The site on this target asks a binder to cover exposed hydrocarbon while also satisfying the charged side chains and backbone groups around it. Leucines and prolines lie among lysines, arginines and glutamates on short helices and their adjoining loops. The target is a toxin, or possibly one domain of it, from an unclassified member of the Elusimicrobiota.

Target sequence: MAASRKQVQNFLTNFKKAAQQELSVIPRKINLEFLTQHGLTPKERKEVILGLTVKDYFKGPEGDERAPGPQDIWFFGVEYQYLEIYIKLQLVEEKEESTGTAIKHAKCISFHQAQWPMRYPYEGE

The starting binder is a helical miniprotein of 74 residues: MSEALERMLERMDKEELRELLIEIYKFIKEGGFDSDDREFYSYLFDGIEEYLKNNDEKTAKKILEKFEEILKKR

The predicted pose of the binder on its target:
Amino acid sequence: MAASRKQVQNFLTNFKKAAQQELSVIPRKINLEFLTQHGLTPKERKEVILGLTVKDYFKGPEGDERAPGPQDIWFFGVEYQYLEIYIKLQLVEEKEESTGTAIKHAKCISFHQAQWPMRYPYEGE
Amino acid sequence: MSEALERMLERMDKEELRELLIEIYKFIKEGGFDSDDREFYSYLFDGIEEYLKNNDEKTAKKILEKFEEILKKR
């Protein structure tokens, strides 16, 4: 089920705010391979992610409800330099026990070549 | 060294190069690689630790070249 345009925009706003402080890309082989195979830099990757808009939304939020804590995964796709890039993002909230302050961490789970076509509910709007 | 890696190295500044090597370091530390490649990744892990201490860009470039070789599978 697709999230509303407003929900997607709210996620992107919150995610980008956290990502400007620190963006953590999960160090998976497929993510690293994508960079080296296409000559993309970590800076370009971050710029692509920070440039996402509602039109790039593919699906989500999704998560494993049986895992500890909520894990909302949001899925995007974008064309960059003729590559269709599959992007999975997660905004994780952790509570600092010593202060009780909530800390939000921007994580990128996937940043690699799309293996099949993706449909973007809001691309025409 | 591939053409893609050459372009990547030409466009990264010292800080980006360091960030990339830290990402590879974390990948190796988390053991996300094929166990048949363990010896090769162990060698890279030690090399990255030396790079993080001395910021020698030549060492970083050799590490990236070797990392690409491992990814391509012999």
């Amino acid at each position: 089920m697709a999230a509303s345009r407003k929900q997607v925009q709210n996620f992107l706003t919150n995610f980008k705010k956290a990502a400007q402080q620190e963006l953590s890309v999960i160090p998976r082989k497929i993510n690293l391979e994508f960079l080296t195979q296409h000559g993309l830099t970590p800076k370009e990757r971050k710029e692509v992610i920070l440039g996402l808009t509602v039109k790039d939304y593919f699906k989500g939020p999704e998560g494993d409800e049986r895992a500890p804590g909520p894990q909302d995964i949001w899925f995007f796709g974008v064309e960059y330099q003729y590559l269709e890039i599959y992007i999975k993002l997660q905004l994780v909230e952790e509570k600092e026990e010593s202060t009780g302050t909530a800390i939000k961490h921007a994580k990128c789970i996937s940043f690699h070549q799309a293996q099949w076509p993706m449909r973007y509910p809001y691309e025409g709007e | 060294m591939s053409e893609a890696l050459e372009r990547m190295l030409e466009r990264m500044d010292k800080e980006e190069l360091r960030e990339l090597l830290i990402e590879i370091y974390k990948f190796i530390k988390e053991g996300g690689f094929d166990s048949d490649d363990r010896e090769f990744y162990s060698y890279l892990f030690d090399g990255i630790e030396e790079y993080l201490k001395n910021n020698d860009e030549k060492t970083a470039k050799k590490i990236l070249e070797k990392f690409e070789e491992i990814l391509k599978k012999r």

All structures and changes in binding described here are computed, and none has been checked by experiment. Each design makes one edit to the current lead, initially the starting binder, and is compared with it.

Leu17Arg, in the binder's second helix, is predicted to be harmful. Neither leucine nor arginine keeps a steady contact with the target, so the contacts do not explain the result. The leucine may help hold the binder's own fold together.

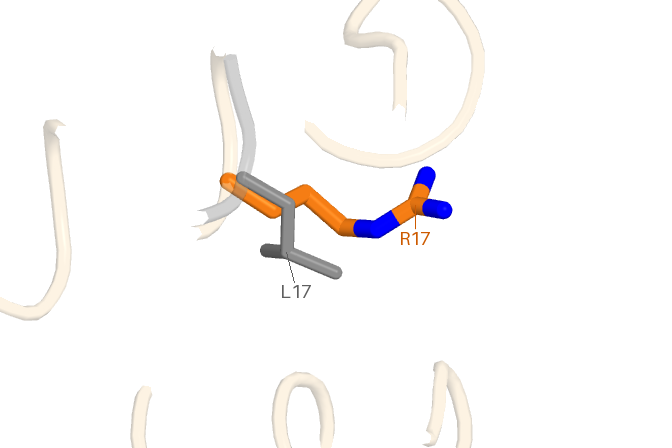
Leu17Arg, with no target residue near enough to draw; close-ups show the old side chain in gray, the new one in orange and target residues in blue. Each close-up shows one of several predicted models, with close polar atoms joined by dashes; the text goes by what most predictions agree on, which may be fewer bonds.

With Leu71Tyr, in the fourth helix, the modelled interaction gets weaker. Leucine rests against target Lys29 and Glu33, whereas tyrosine keeps only Lys29. Binder Leu20 also loses target Pro42, and binder Glu23 loses target Pro27, suggesting that the larger ring disturbs how the helices sit.

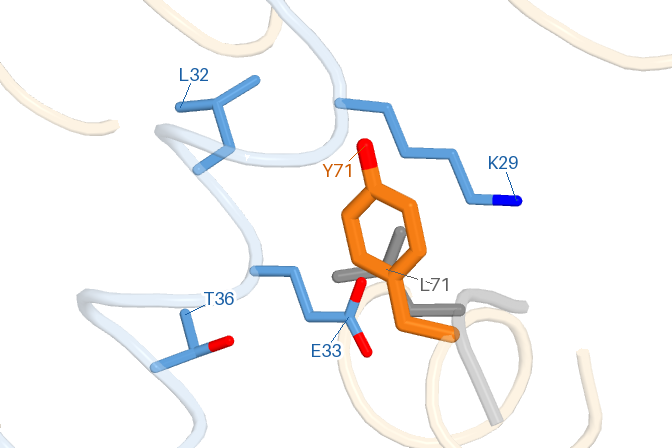
Leu71Tyr beside target Lys29, Leu32, Glu33 and Thr36.

Met8Asn, in the first helix, is predicted to be very harmful. Methionine lies across target Leu35, Thr36, Gly39 and Leu40, where a helix runs into a loop. With asparagine, the binder cannot be placed reliably on the target. A short polar amide is probably a poor substitute for a flexible, greasy chain here.

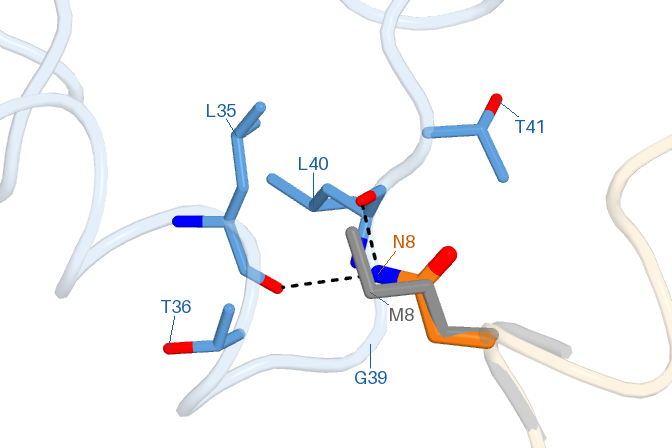
Met8Asn with target Leu35, Thr36, Gly39, Leu40 and Thr41.

Glu30Tyr, in the second helix, weakens the modelled interaction. The glutamate only grazes target Pro27. Aromatic rings often stack well on proline, but this tyrosine finds no lasting contact with the target.

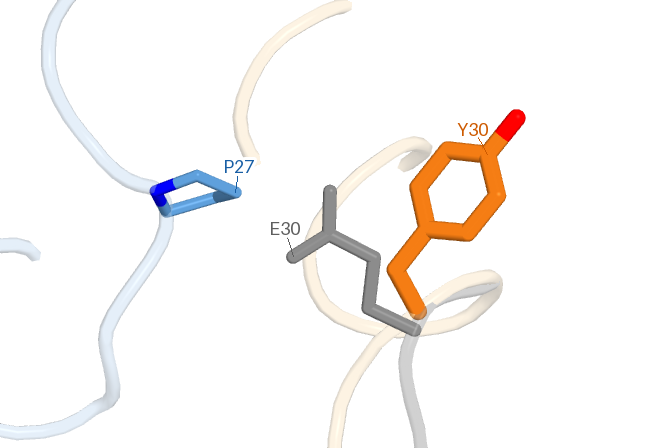
Glu30Tyr near target Pro27.

Glu30Phe is also predicted to be harmful. Phenylalanine likewise fails to settle against the target, so the tyrosine's hydroxyl is unlikely to be the problem. Both edits may simply replace a well-solvated charge with an exposed ring.

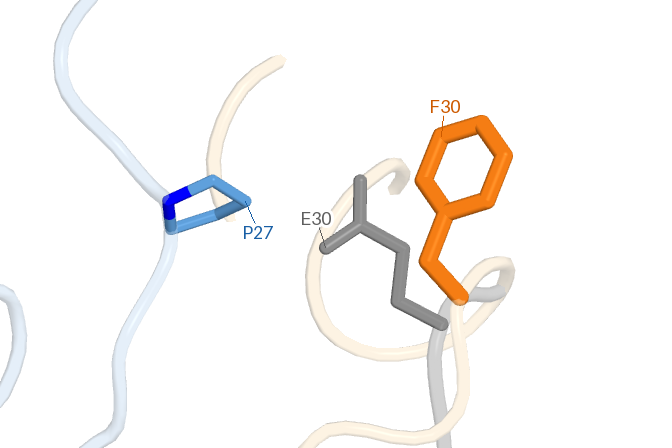
Glu30Phe near target Pro27.

Ala4Val, in the first helix, is predicted to be harmless, leaving the interaction about the same. Valine touches target His38 just as alanine does, while binder Met8 trades target Thr36 for Thr41. The extra methyl groups seem to fit without adding anything, and the current lead keeps alanine.

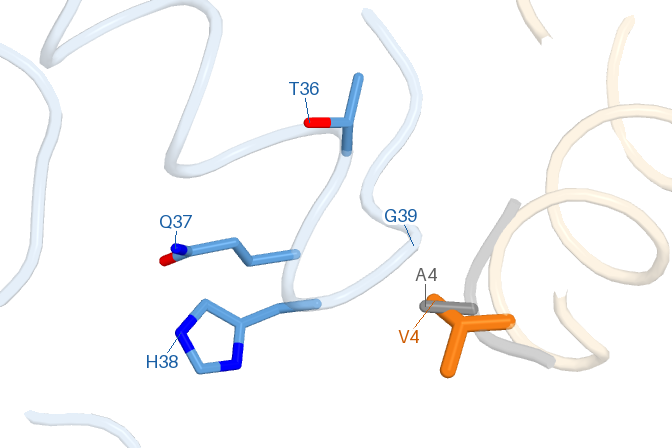
Ala4Val beside target Thr36, Gln37, His38 and Gly39.

The modelled interaction gets much weaker with Met12Ser, in the loop after the binder's first helix. Methionine leans on target Thr41, which serine hardly reaches. Target Pro42 also loses binder Leu20 and meets binder Glu19 instead. The long side chain plausibly fills space that keeps this corner of the interface in register.

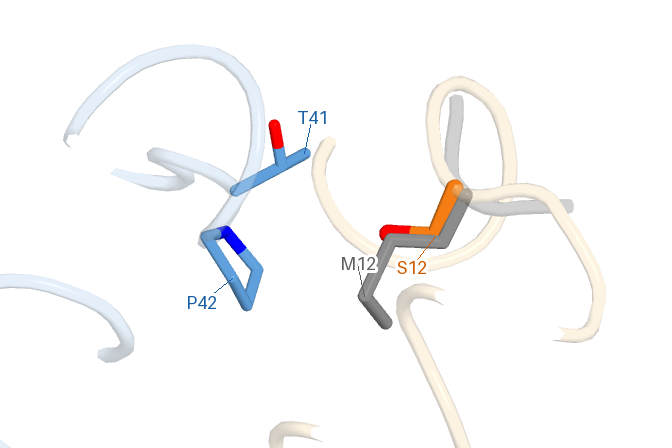
Met12Ser with target Thr41 and Pro42.

Leu20Phe, in the second helix, is predicted to be helpful. Leucine reaches only target Pro42, while phenylalanine also covers Leu32, Leu35 and Thr36. The ring appears to fill a largely nonpolar hollow that leucine leaves partly empty. Binder Ala4, Leu5 and Met12 pick up contacts too, although binder Glu23 slips away from target Pro27 and Leu32. This design becomes the current lead.

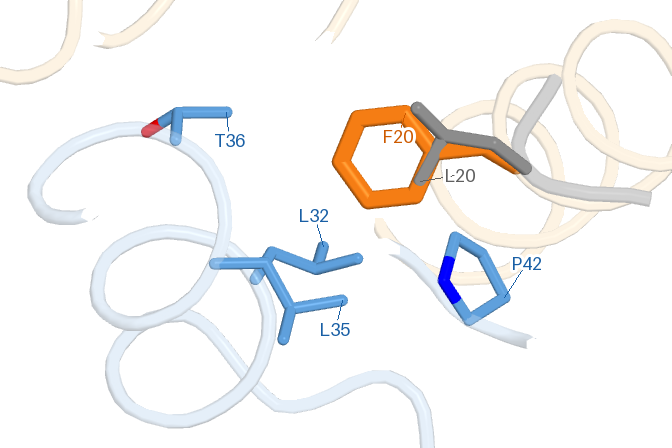
Leu20Phe among target Leu32, Leu35, Thr36 and Pro42.

Phe27Asn, farther along that helix, makes the modelled interaction much weaker. Phenylalanine spreads over target Pro27, Arg28, Lys29 and Leu32. Asparagine keeps Pro27 and Leu32 and forms a hydrogen bond to the Arg28 backbone, but it loses Lys29, and binder Phe20 loses target Leu35. The new bond apparently cannot replace the broad nonpolar face of the ring.

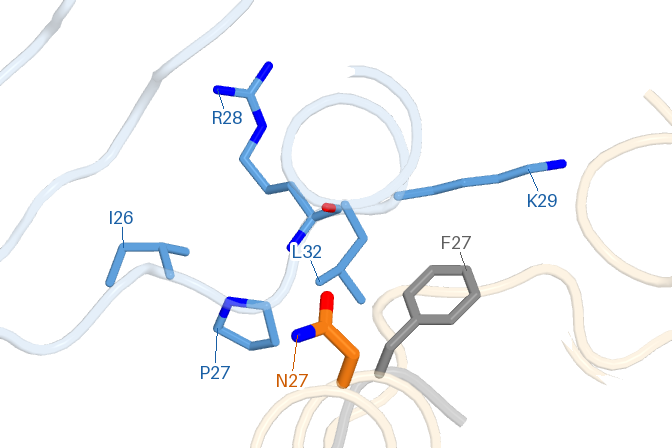
Phe27Asn with target Ile26, Pro27, Arg28, Lys29 and Leu32.

Phe20Tyr is predicted to be very harmful. Tyrosine still touches target Leu32, Leu35 and Pro42, and it forms hydrogen bonds to Thr36 and the Leu32 backbone. However, binder Leu5 loses target Thr36, and binder Phe27 loses target Arg28. The hydroxyl may crowd a space that phenylalanine already fills, and burying it means giving up its bonds to water.

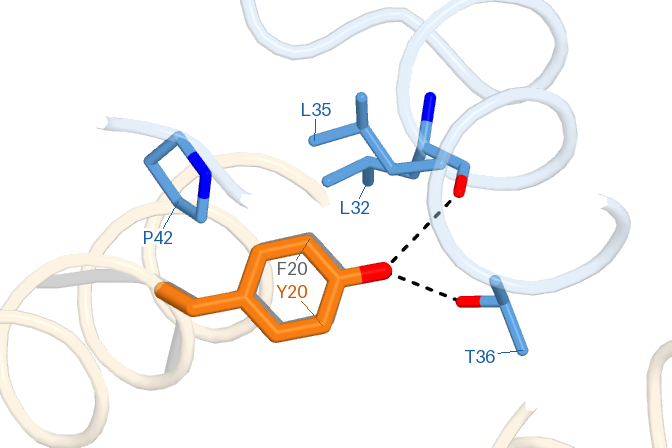
Phe20Tyr among target Leu32, Leu35, Thr36 and Pro42.

With Phe67Val, in the fourth helix, the modelled interaction gets far weaker. Phenylalanine reaches target Leu32, while valine has no steady partner on the target. Binder Leu71 picks up Leu32, but binder Phe20 loses target Thr36. The large ring probably both covers the target's leucine and supports neighboring binder side chains.

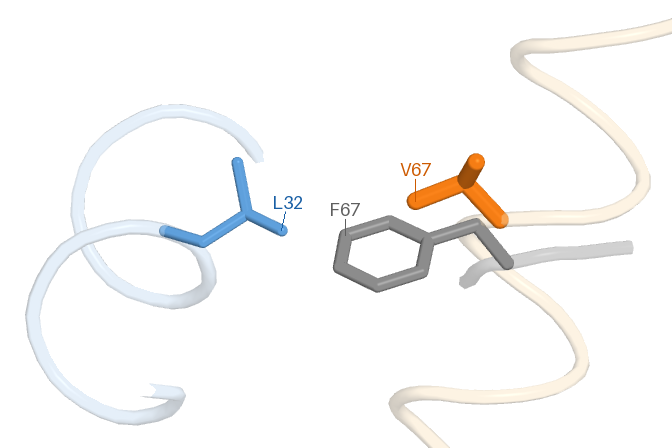
Phe67Val near target Leu32.

Arg11Lys, in the first helix, strengthens the modelled interaction. Lysine preserves arginine's hydrogen bond to the backbone of target Gly39, its contact with Thr41 and its salt bridge with Glu44, and it now lies snugly against Glu44 as well. Elsewhere, binder Glu16 gains target Pro42 and binder Phe67 gains target Thr36, while the contacts that binder Ala4, Leu5 and Met12 acquired with Phe20 lapse. The compact ammonium group may fit this loop better, though the contacts give no decisive reason. The edit joins Phe20 in the current lead.

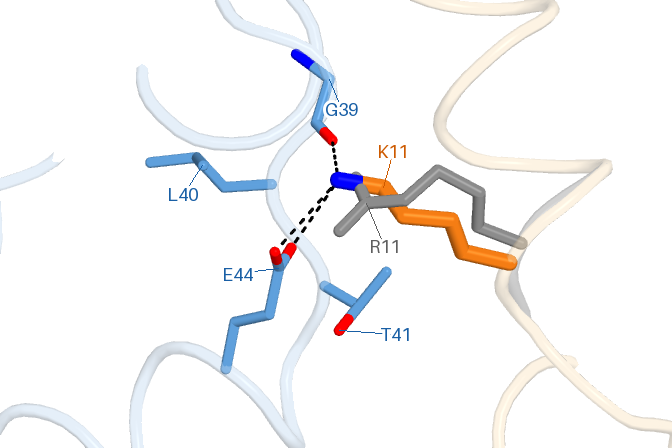
Arg11Lys with target Gly39, Leu40, Thr41 and Glu44.

Met8Lys is predicted to do great harm. Where methionine covers target Leu35, Thr36, Gly39 and Leu40, lysine leaves the model without a trustworthy arrangement of the complex. The side chains are similar in length, so reach alone seems insufficient, and a charge is likely costly against this mostly nonpolar patch.

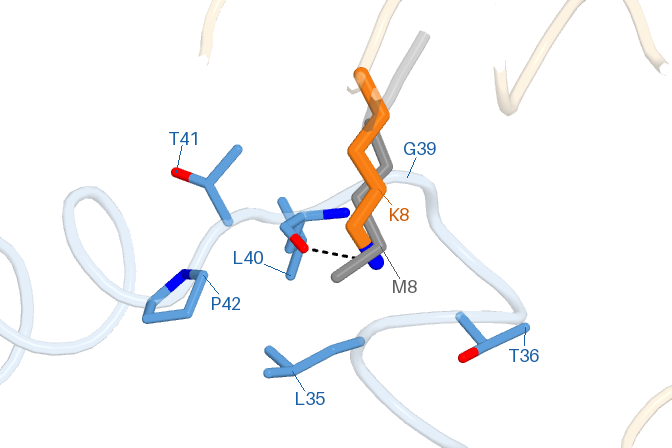
Met8Lys beside target Leu35, Thr36, Gly39, Leu40, Thr41 and Pro42.

Ala4Ile makes the modelled interaction weaker. Like alanine, isoleucine touches only target His38. Farther away, binder Phe20 loses target Leu32, while binder Glu23 gains it and binder Phe27 regains target Arg28. A side chain larger than valine may nudge the whole binder out of position.

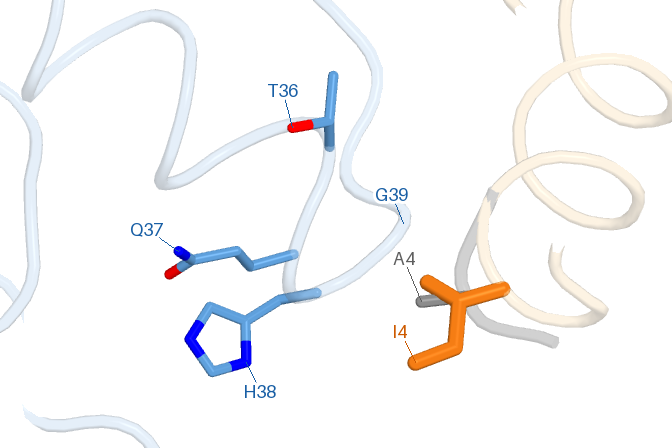
Ala4Ile beside target Thr36, Gln37, His38 and Gly39.

Ala4Leu is predicted to be strongly harmful. Leucine adds target Gln37 to the His38 contact, but binder Lys11 no longer nestles against target Glu44, and binder Phe67 loses target Thr36. Together with valine and isoleucine, this suggests limited room, with bulk that projects farther from the helix costing more.

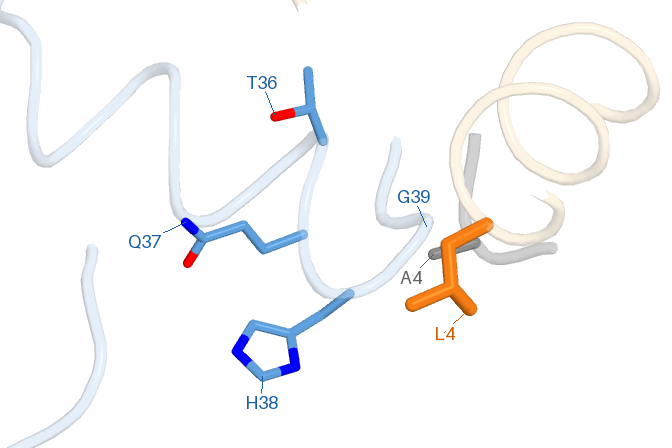
Ala4Leu beside target Thr36, Gln37, His38 and Gly39.

The modelled interaction becomes much weaker with Met8Ser. Serine keeps target Gly39 and forms a hydrogen bond to the Leu40 backbone, but gives up methionine's hold on Leu35 and Thr36. Binder Glu16 also loses its hydrogen bonds to target Thr41 and the Lys43 backbone. As with asparagine and lysine, the likely cost is the loss of nonpolar cover.

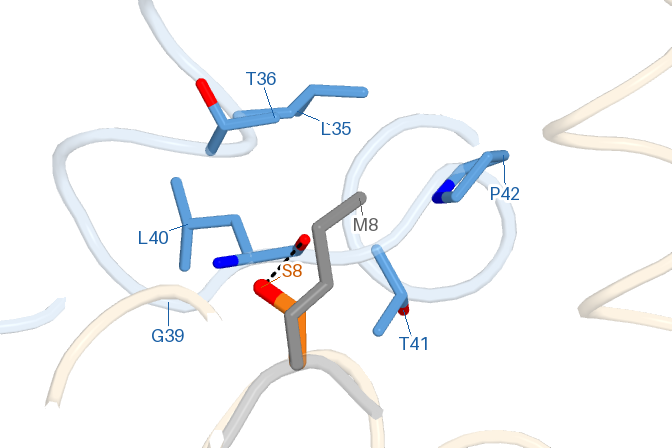
Met8Ser beside target Leu35, Thr36, Gly39, Leu40, Thr41 and Pro42.

Glu16Asp, early in the second helix, is predicted to be helpful. Aspartate gives up glutamate's hydrogen bond to target Thr41, but still touches Pro42 and Lys43 and bonds to the Lys43 backbone. Binder Glu19 now meets target Pro42 and forms a salt bridge with Arg45. The shorter acid may let the helix settle where Glu19 can engage. The current lead takes on this edit.

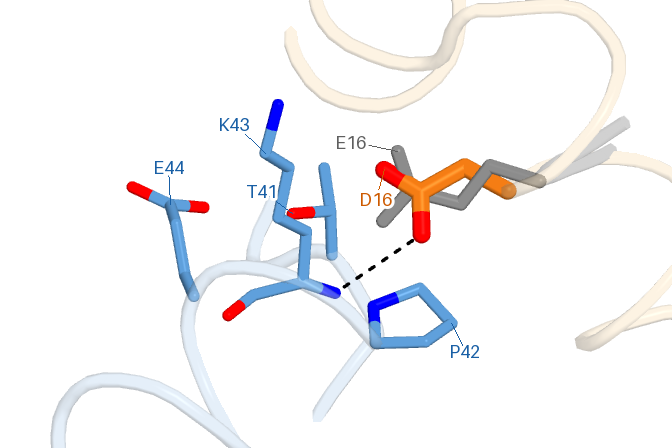
Glu16Asp with target Thr41, Pro42, Lys43 and Glu44.

Phe67Asp greatly weakens the modelled interaction. Phenylalanine here touches target Leu32 and Thr36, and aspartate holds neither. Binder Ile24 also loses Leu32, and the salt bridge from binder Glu19 to target Arg45 disappears. Since nonpolar valine fares badly too, the missing ring probably matters in addition to any penalty for the charge.

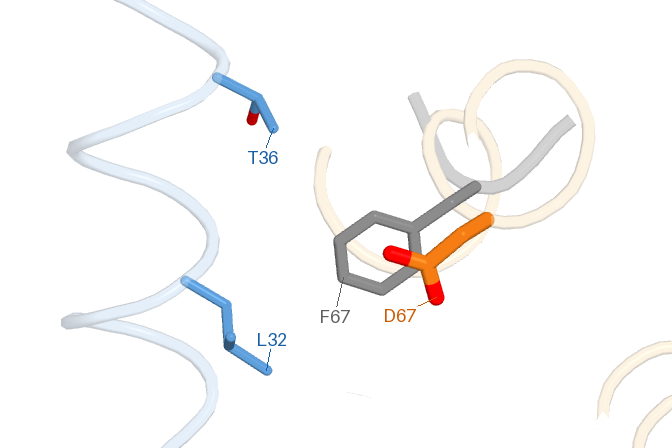
Phe67Asp near target Leu32 and Thr36.

The best design overall carries Arg11Lys, Glu16Asp and Leu20Phe. It is predicted to bind far better than the starting binder, and its interface is modelled with confidence.

Final sequence: MSEALERMLEKMDKEDLREFLIEIYKFIKEGGFDSDDREFYSYLFDGIEEYLKNNDEKTAKKILEKFEEILKKR

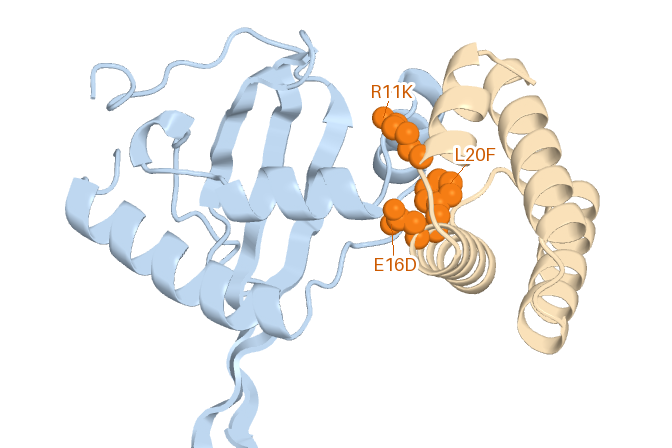
The whole final complex, with the target in pale blue, the binder in pale orange and side chains that differ from the start as orange spheres.

For this target, the predictions favor large nonpolar side chains over the patch running from its Pro27 through Leu32, Leu35 and Thr36 to Pro42. On the binder, that means phenylalanine at 20, 27 and 67, methionine at 8 and 12, and leucine at 71. Around the patch, they favor binder Lys11 against target Gly39 and Glu44, and binder Asp16 against the target's Lys43 backbone, with binder Glu19 and Glu23 pairing with target Arg45.

The predictions argue against small or polar replacements at binder positions 8, 12, 27 and 67, and against a hydroxyl on the ring at 20, even where new hydrogen bonds form. They also favor keeping position 4 no larger than valine, retaining Leu17, and avoiding tyrosine at 71 and aromatic rings at 30.